Student: The target is a metallopeptidase domain-containing protein from an unclassified Pyrobaculum: MEKIERILERYKIYIGVKDVKLVVRPYKTRDAFSDLTNRVIYLNEYLIDDEEVVEYLILRELIHIRLHMYPPMRYTGGLSYAEKFENTLYFLIPKEKVEEIREKMVKKLIEANRRLQ

The starting binder is a nanobody: DVQLVESGGGLVQPGGSLRLSCAASGFTFSKYWMSWFRQAPGKEREFIGAISPGTGRAYYAVSEKGRFTISRDNSKNTLYLQMNSLRPEDTAVYYCAAVSYLGFVLDPDGIDYWGQGTLVTVSS

In silico complex, binder last:
Amino acid sequence: MEKIERILERYKIYIGVKDVKLVVRPYKTRDAFSDLTNRVIYLNEYLIDDEEVVEYLILRELIHIRLHMYPPMRYTGGLSYAEKFENTLYFLIPKEKVEEIREKMVKKLIEANRRLQ
Amino acid sequence: DVQLVESGGGLVQPGGSLRLSCAASGFTFSKYWMSWFRQAPGKEREFIGAISPGTGRAYYAVSEKGRFTISRDNSKNTLYLQMNSLRPEDTAVYYCAAVSYLGFVLDPDGIDYWGQGTLVTVSS
């Protein structure tokens, strides 16, 4: 928990969001999600033992919160939601590393589900 | 303009085998995680397994117990599900699903594209 909170605080400053709460819960199928209005990030407790996974999930959800606060303006010819998300994410975590992390998450959650049988 | 079209469903006897296909169009197939889900009557949609776009490694839910094999052919934009030793409890509508970096392949709510499904009935 203390290490996860340090990761959250660092990326909150970089992404430019405030008043973000973090909640850890067991989920069968979800890796993470957010209450975008109340700025609460929910992390799957079966995934938080890996720092790279936690870092990716926190960053991903913070970007969603940021884009909810400051949505893209279509009439100005700016980047779409997906383009802004990709640019921010891949600047901080290379695309190839993101895919490695996603494979690791899939493996970890399937294994966790086996233990719950 | 994205389409996922499942085929290969039908009626099969217990112990039989069936191969499902999912033809994809309208997106860069080779960059997407692909997965199979199924939904039996009166039940929620259930994750069967997924296959990564990069390594091509397949991951399976515990419930399939080694009877199913997922593969993909990026040159044909096609996902496959080989089902062996079929049982009556495998009776369901089988769905192809695709997810990008924005979603998570095990989470039905995070899937970007769904097929319309193909019915598999396992009965005498």

Where do they meet?

Tutor: At a mostly helical site. With each chain numbered sequentially, the binder's CDR2 surrounds target E103, while CDR3 reaches target F85 and E86, a hydrophobic patch around V106, and a loop carrying R30. All structures and binding effects here are computed, not measured, and may be mistaken.

Student: Consider the binder mutation S52->E. Does it raise, lower, or preserve binding?

Tutor: It lowers predicted binding sharply. Binder S52 hydrogen-bonds to target E103, so a longer, acidic side chain probably brings crowding and repulsion. The variant cannot be placed reliably.

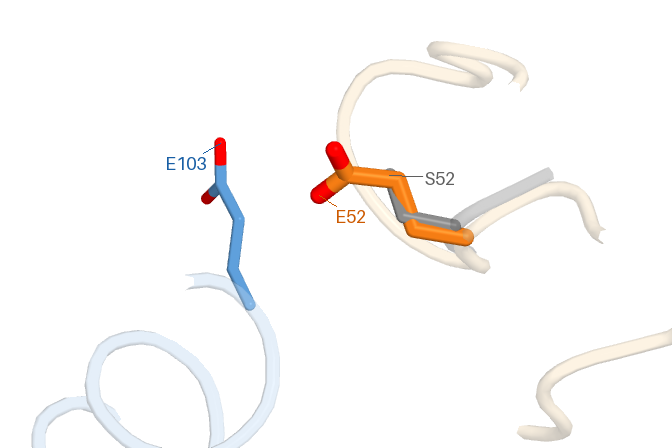
S52->E beside target E103, with the old side chain gray, the new one orange and target residues blue. Dashes in these pictures mark polar contacts in a single prediction; the text follows the consensus of the predictions, so the two can differ.

Student: What is the expected outcome of S100->R?

Tutor: Likely comparable to the start. Arginine keeps serine's backbone hydrogen bond to target R102 and adds a salt bridge to target E86. Its closeness to the positive target K95 and the loss of neighboring CDR3 contacts may offset that.

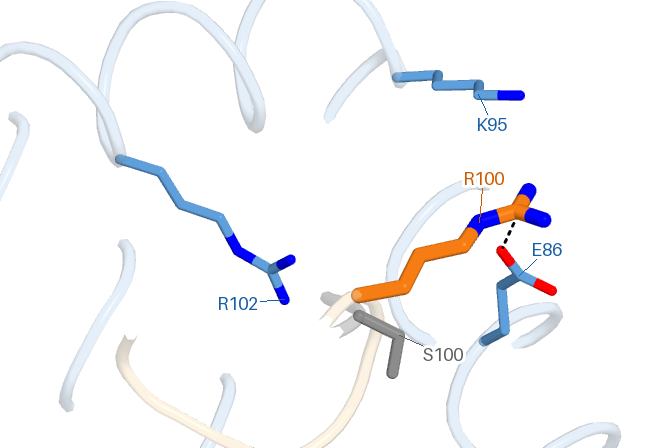
S100->R with target E86, K95 and R102.

Student: Give a verdict on Y101->W/D107->T: tighter, looser, or the same?

Tutor: Looser, by prediction. Tryptophan still touches target E86 but loses tyrosine's hydrogen bonds and its contact with target F85. Threonine trades a salt bridge with target R30 for contact with target T29. Either CDR3 mutation could be responsible.

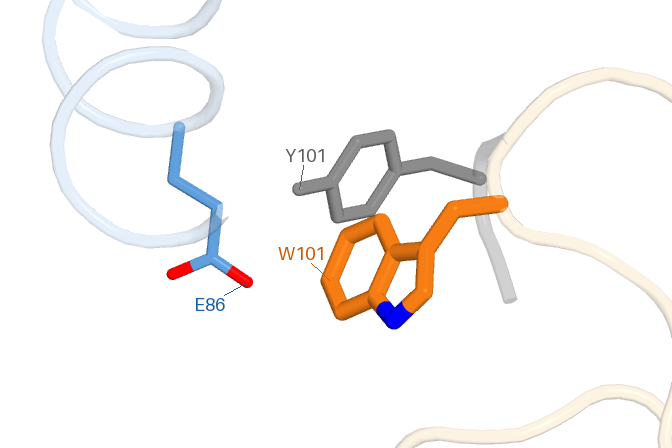
Y101->W near target E86, with the old binder laid onto the new pose.

Student: Does Y101->H/D109->E raise, lower, or preserve binding?

Tutor: It preserves modelled binding. Histidine still lies against target F85 and hydrogen-bonds to target E86. Binder E109 only grazes target R30, suggesting that the salt bridge aspartate makes there is dispensable.

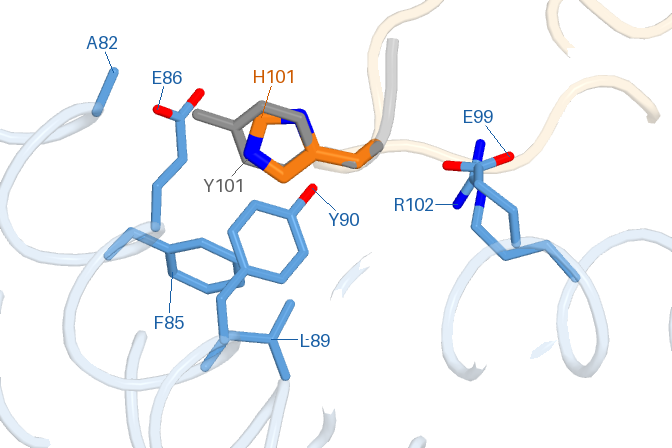
Y101->H among target A82, F85, E86 and R102.

Student: How is W33->K/V105->I expected to fare?

Tutor: Binding is predicted to be severely impaired, and no trustworthy complex emerges. Binder W33, in CDR1, hydrogen-bonds to target E99 and rests against target R102, E103 and V106, whereas binder V105 hardly meets target V106. A thin, charged lysine probably cannot replace that broad ring, though the two mutations are not separated.

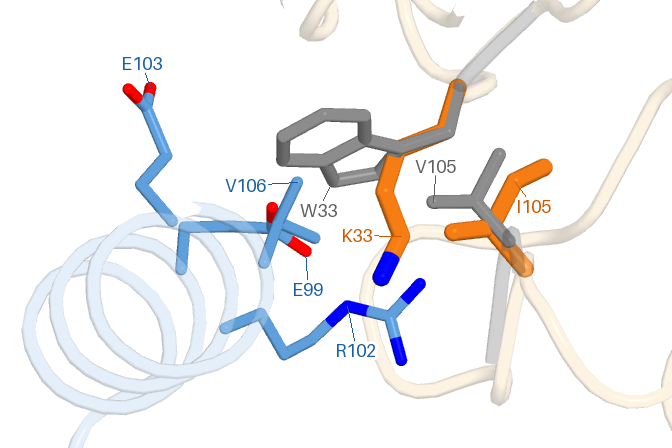
W33->K/V105->I laid onto the earlier design's pose, with target E99, R102, E103 and V106.

Student: Is S100->G tighter, looser, or the same?

Tutor: About the same, as modelled. Backbone hydrogen bonds from binder positions 100 and 101 to target R102 disappear, while hydrophobic contacts shift nearby. The serine side chain seems to contribute little.

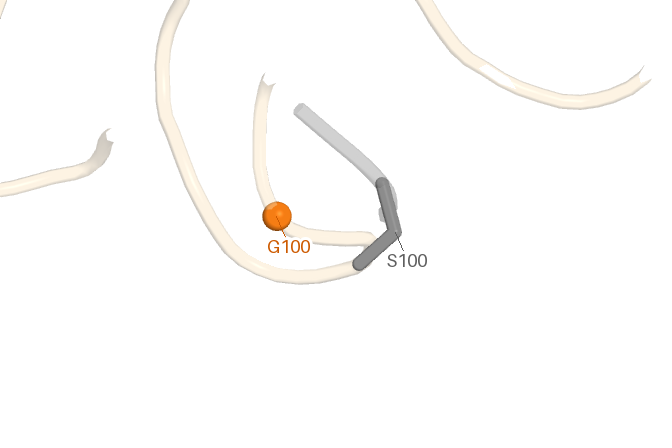
S100->G, with no target residue close enough to draw.

Student: What does D107->T/D109->N do to binding?

Tutor: It lowers predicted binding. Both salt bridges to target R30 vanish, and binder Y101 loses contact with target A82 and F85. Leaving that arginine without a charge partner is a plausible cause.

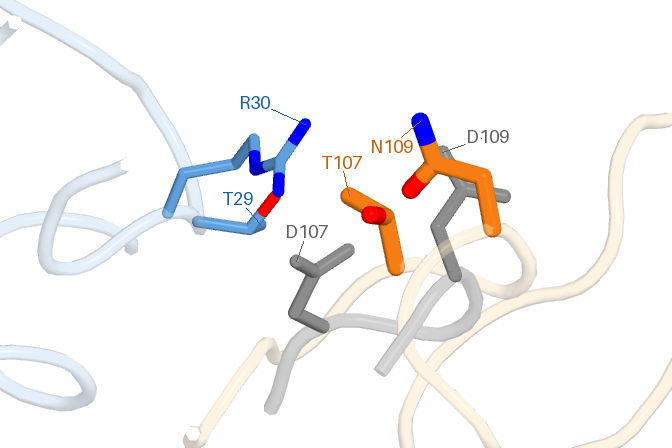
D107->T/D109->N beside target T29 and R30.

Student: What should I expect from S52->A/L102->R?

Tutor: Improved predicted binding, and this becomes the working design. Alanine stays against target E103 without serine's hydrogen bond. The new arginine keeps leucine's contact with target F85 and also meets target R60, including through a backbone hydrogen bond. Its reach may help, but neither mutation is tested alone.

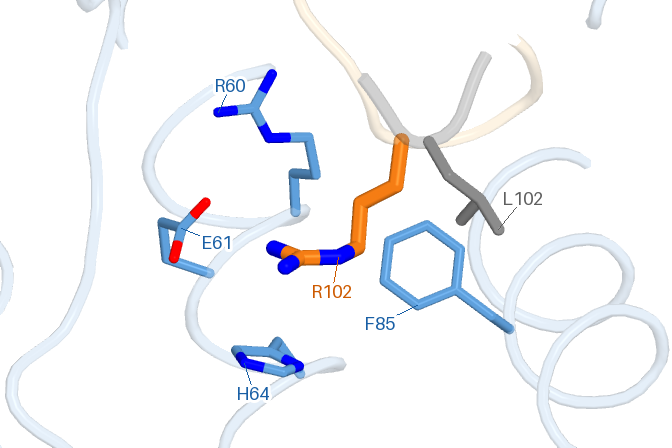
L102->R with target R60, E61, H64 and F85.

Student: What is the verdict on G54->L?

Tutor: Computed binding is about the same as the working design's. Glycine at this CDR2 position has no lasting contact, and leucine reaches target E99. The added contact brings no evident benefit, so glycine stays.

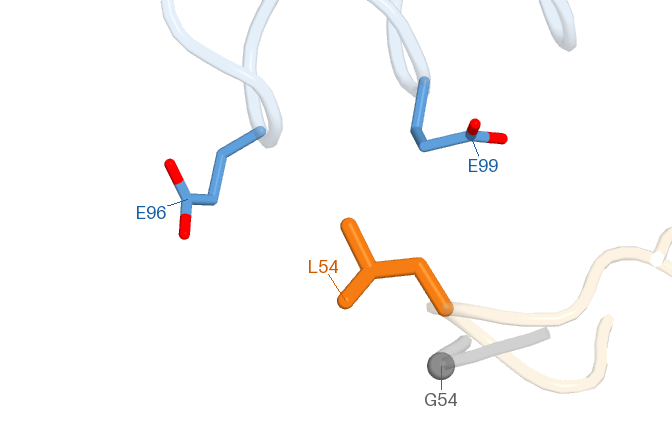
G54->L near target E96 and E99.

Student: Consider R102->N/D107->Q in the binder. Does binding rise, fall, or hold?

Tutor: It is predicted to fall. Asparagine keeps contact with target F85 and hydrogen-bonds to target H64, but leaves target R60. Glutamine touches target R30 without a salt bridge. Every variant so far that removes binder D107 fares worse, which hints that its charge matters, although each carries a second mutation.

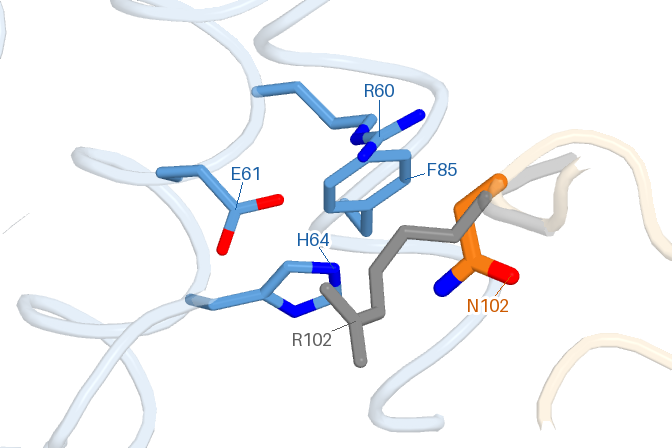
Binder R102->N with target R60, E61, H64 and F85.

Student: What is the expected outcome of S100->G/L106->F?

Tutor: Likely comparable, so neither is kept. Here glycine retains the backbone hydrogen bond to target R102. Phenylalanine covers target T29, V106 and L109 as leucine does, and adds I110. The patch seems to accept a larger hydrophobic group without rewarding it.

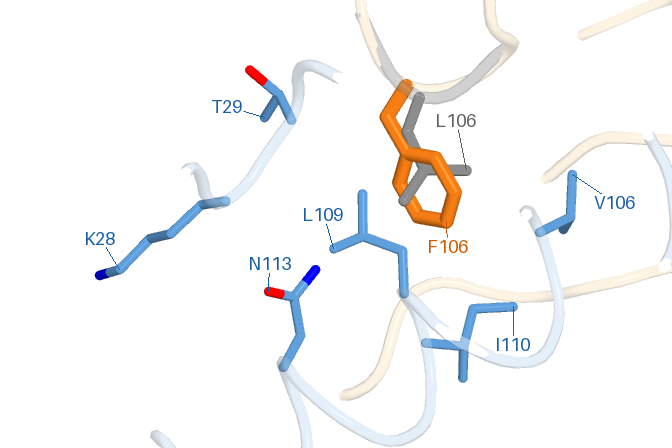
L106->F among target T29, V106, L109 and I110.

Student: Give a verdict on P53->S/V105->P.

Tutor: Tighter, by prediction, and both mutations join the working design. The contacts do not explain it: binder position 53 still only brushes target E99, and proline sits on target V106 as valine does in the preceding design. Proline might stiffen CDR3 in a useful shape, but the CDR2 mutation could matter as much.

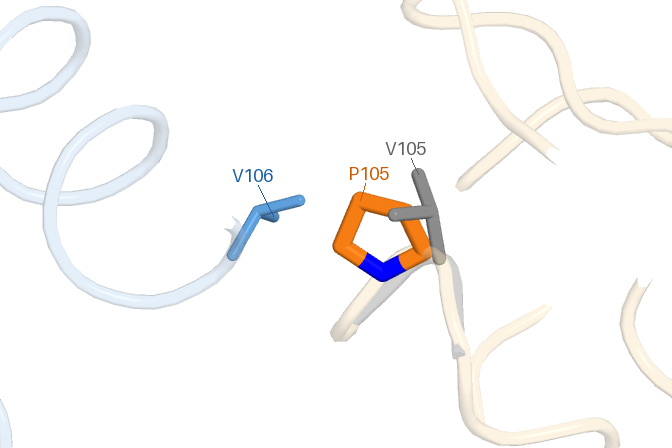
V105->P beside target V106.

Student: Does T55->R raise, lower, or preserve binding?

Tutor: It preserves predicted binding, and threonine stays. Threonine hydrogen-bonds to target E103, whereas arginine finds no stable partner, and binder R57 loses its salt bridge to E103 too. Binder K31 no longer sits near the like charge of target K95, which may compensate.

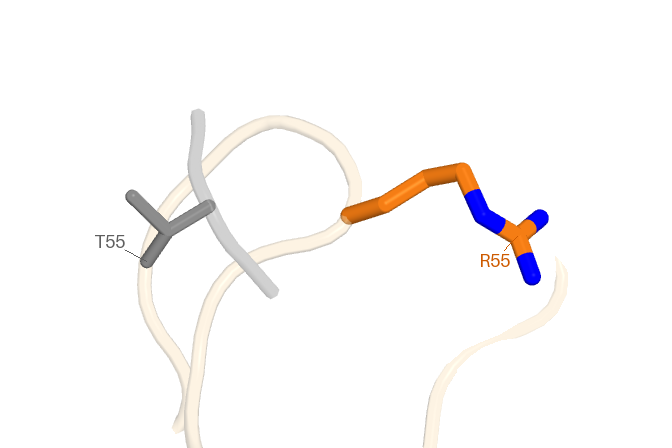
T55->R, with the old binder laid onto the new pose and no target residue near enough to draw.

Student: How should Y101->V compare with the working design?

Tutor: Binding is expected to improve, and the mutation is carried forward. Tyrosine lies against target A82, F85 and E86. Valine keeps E86, meets target Y56 and L89, and makes a backbone hydrogen bond to Y56. Next door, binder R102 gains contact with target A82 and a backbone hydrogen bond to target H64. The compact side chain may let the loop settle more snugly, which fits histidine being tolerated and tryptophan appearing in a poorer variant.

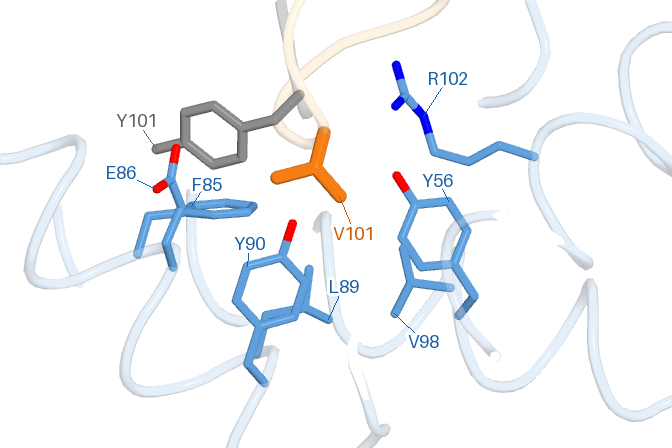
Y101->V among target Y56, F85, E86 and L89.

Student: Is the binder variant W33->Y/R102->D tighter, looser, or the same?

Tutor: Far looser, as computed. Of tryptophan's contacts, tyrosine keeps only target V106. Aspartate keeps only target F85, losing arginine's contacts with target H64, Y81 and A82 and the salt bridge it now makes with target E86. An acid may also repel E86, so both mutations plausibly contribute.

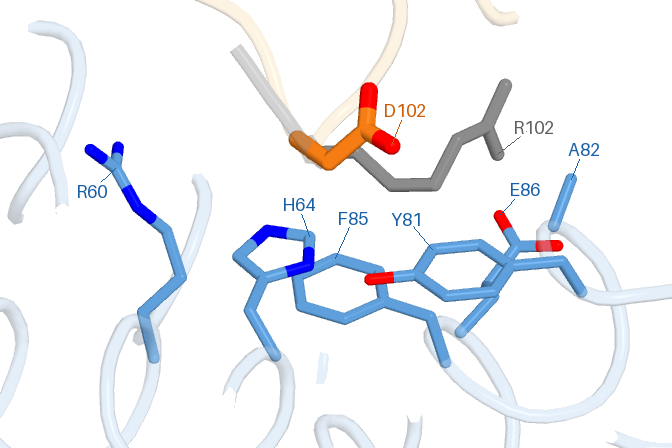
Binder R102->D with target H64, Y81, A82, F85 and E86.

Student: Which design is best overall?

Tutor: The one carrying S52->A/P53->S/Y101->V/L102->R/V105->P, predicted to bind far better than the start, with a confidently modelled interface: DVQLVESGGGLVQPGGSLRLSCAASGFTFSKYWMSWFRQAPGKEREFIGAIASGTGRAYYAVSEKGRFTISRDNSKNTLYLQMNSLRPEDTAVYYCAAVSVRGFPLDPDGIDYWGQGTLVTVSS

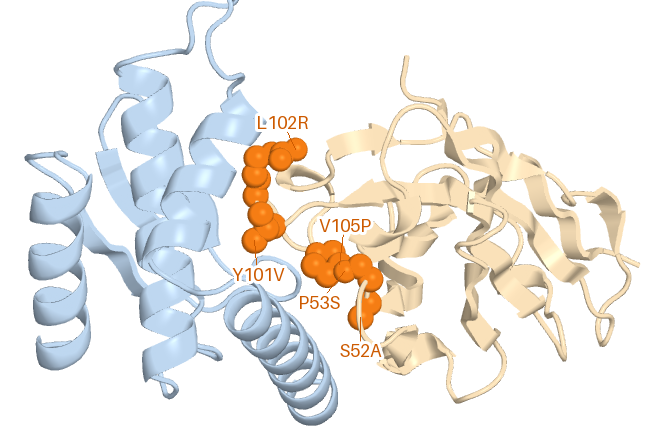
The whole final complex, with the target pale blue, the binder pale orange and side chains that differ from the start as orange spheres.

Student: So what does this target want from a binder?

Tutor: The predictions favor tryptophan at binder position 33, spanning the target helix from E99 to V106, and a small residue at 52 beside target E103, whose polar partners are binder T55, R57 and Y59. In CDR3 they favor compact valine at 101 and arginine at 102, near target F85 and E86. Binder F104, P105 and L106 cover the hydrophobic patch around target V106, and an acid at binder 107 pairs with target R30. Binder positions 54, 55, 100 and 109 appear more forgiving.

They disfavor glutamate at binder 52 and, on the less certain evidence of paired mutations, replacing W33, neutralizing D107, tryptophan at 101, and asparagine or aspartate at 102.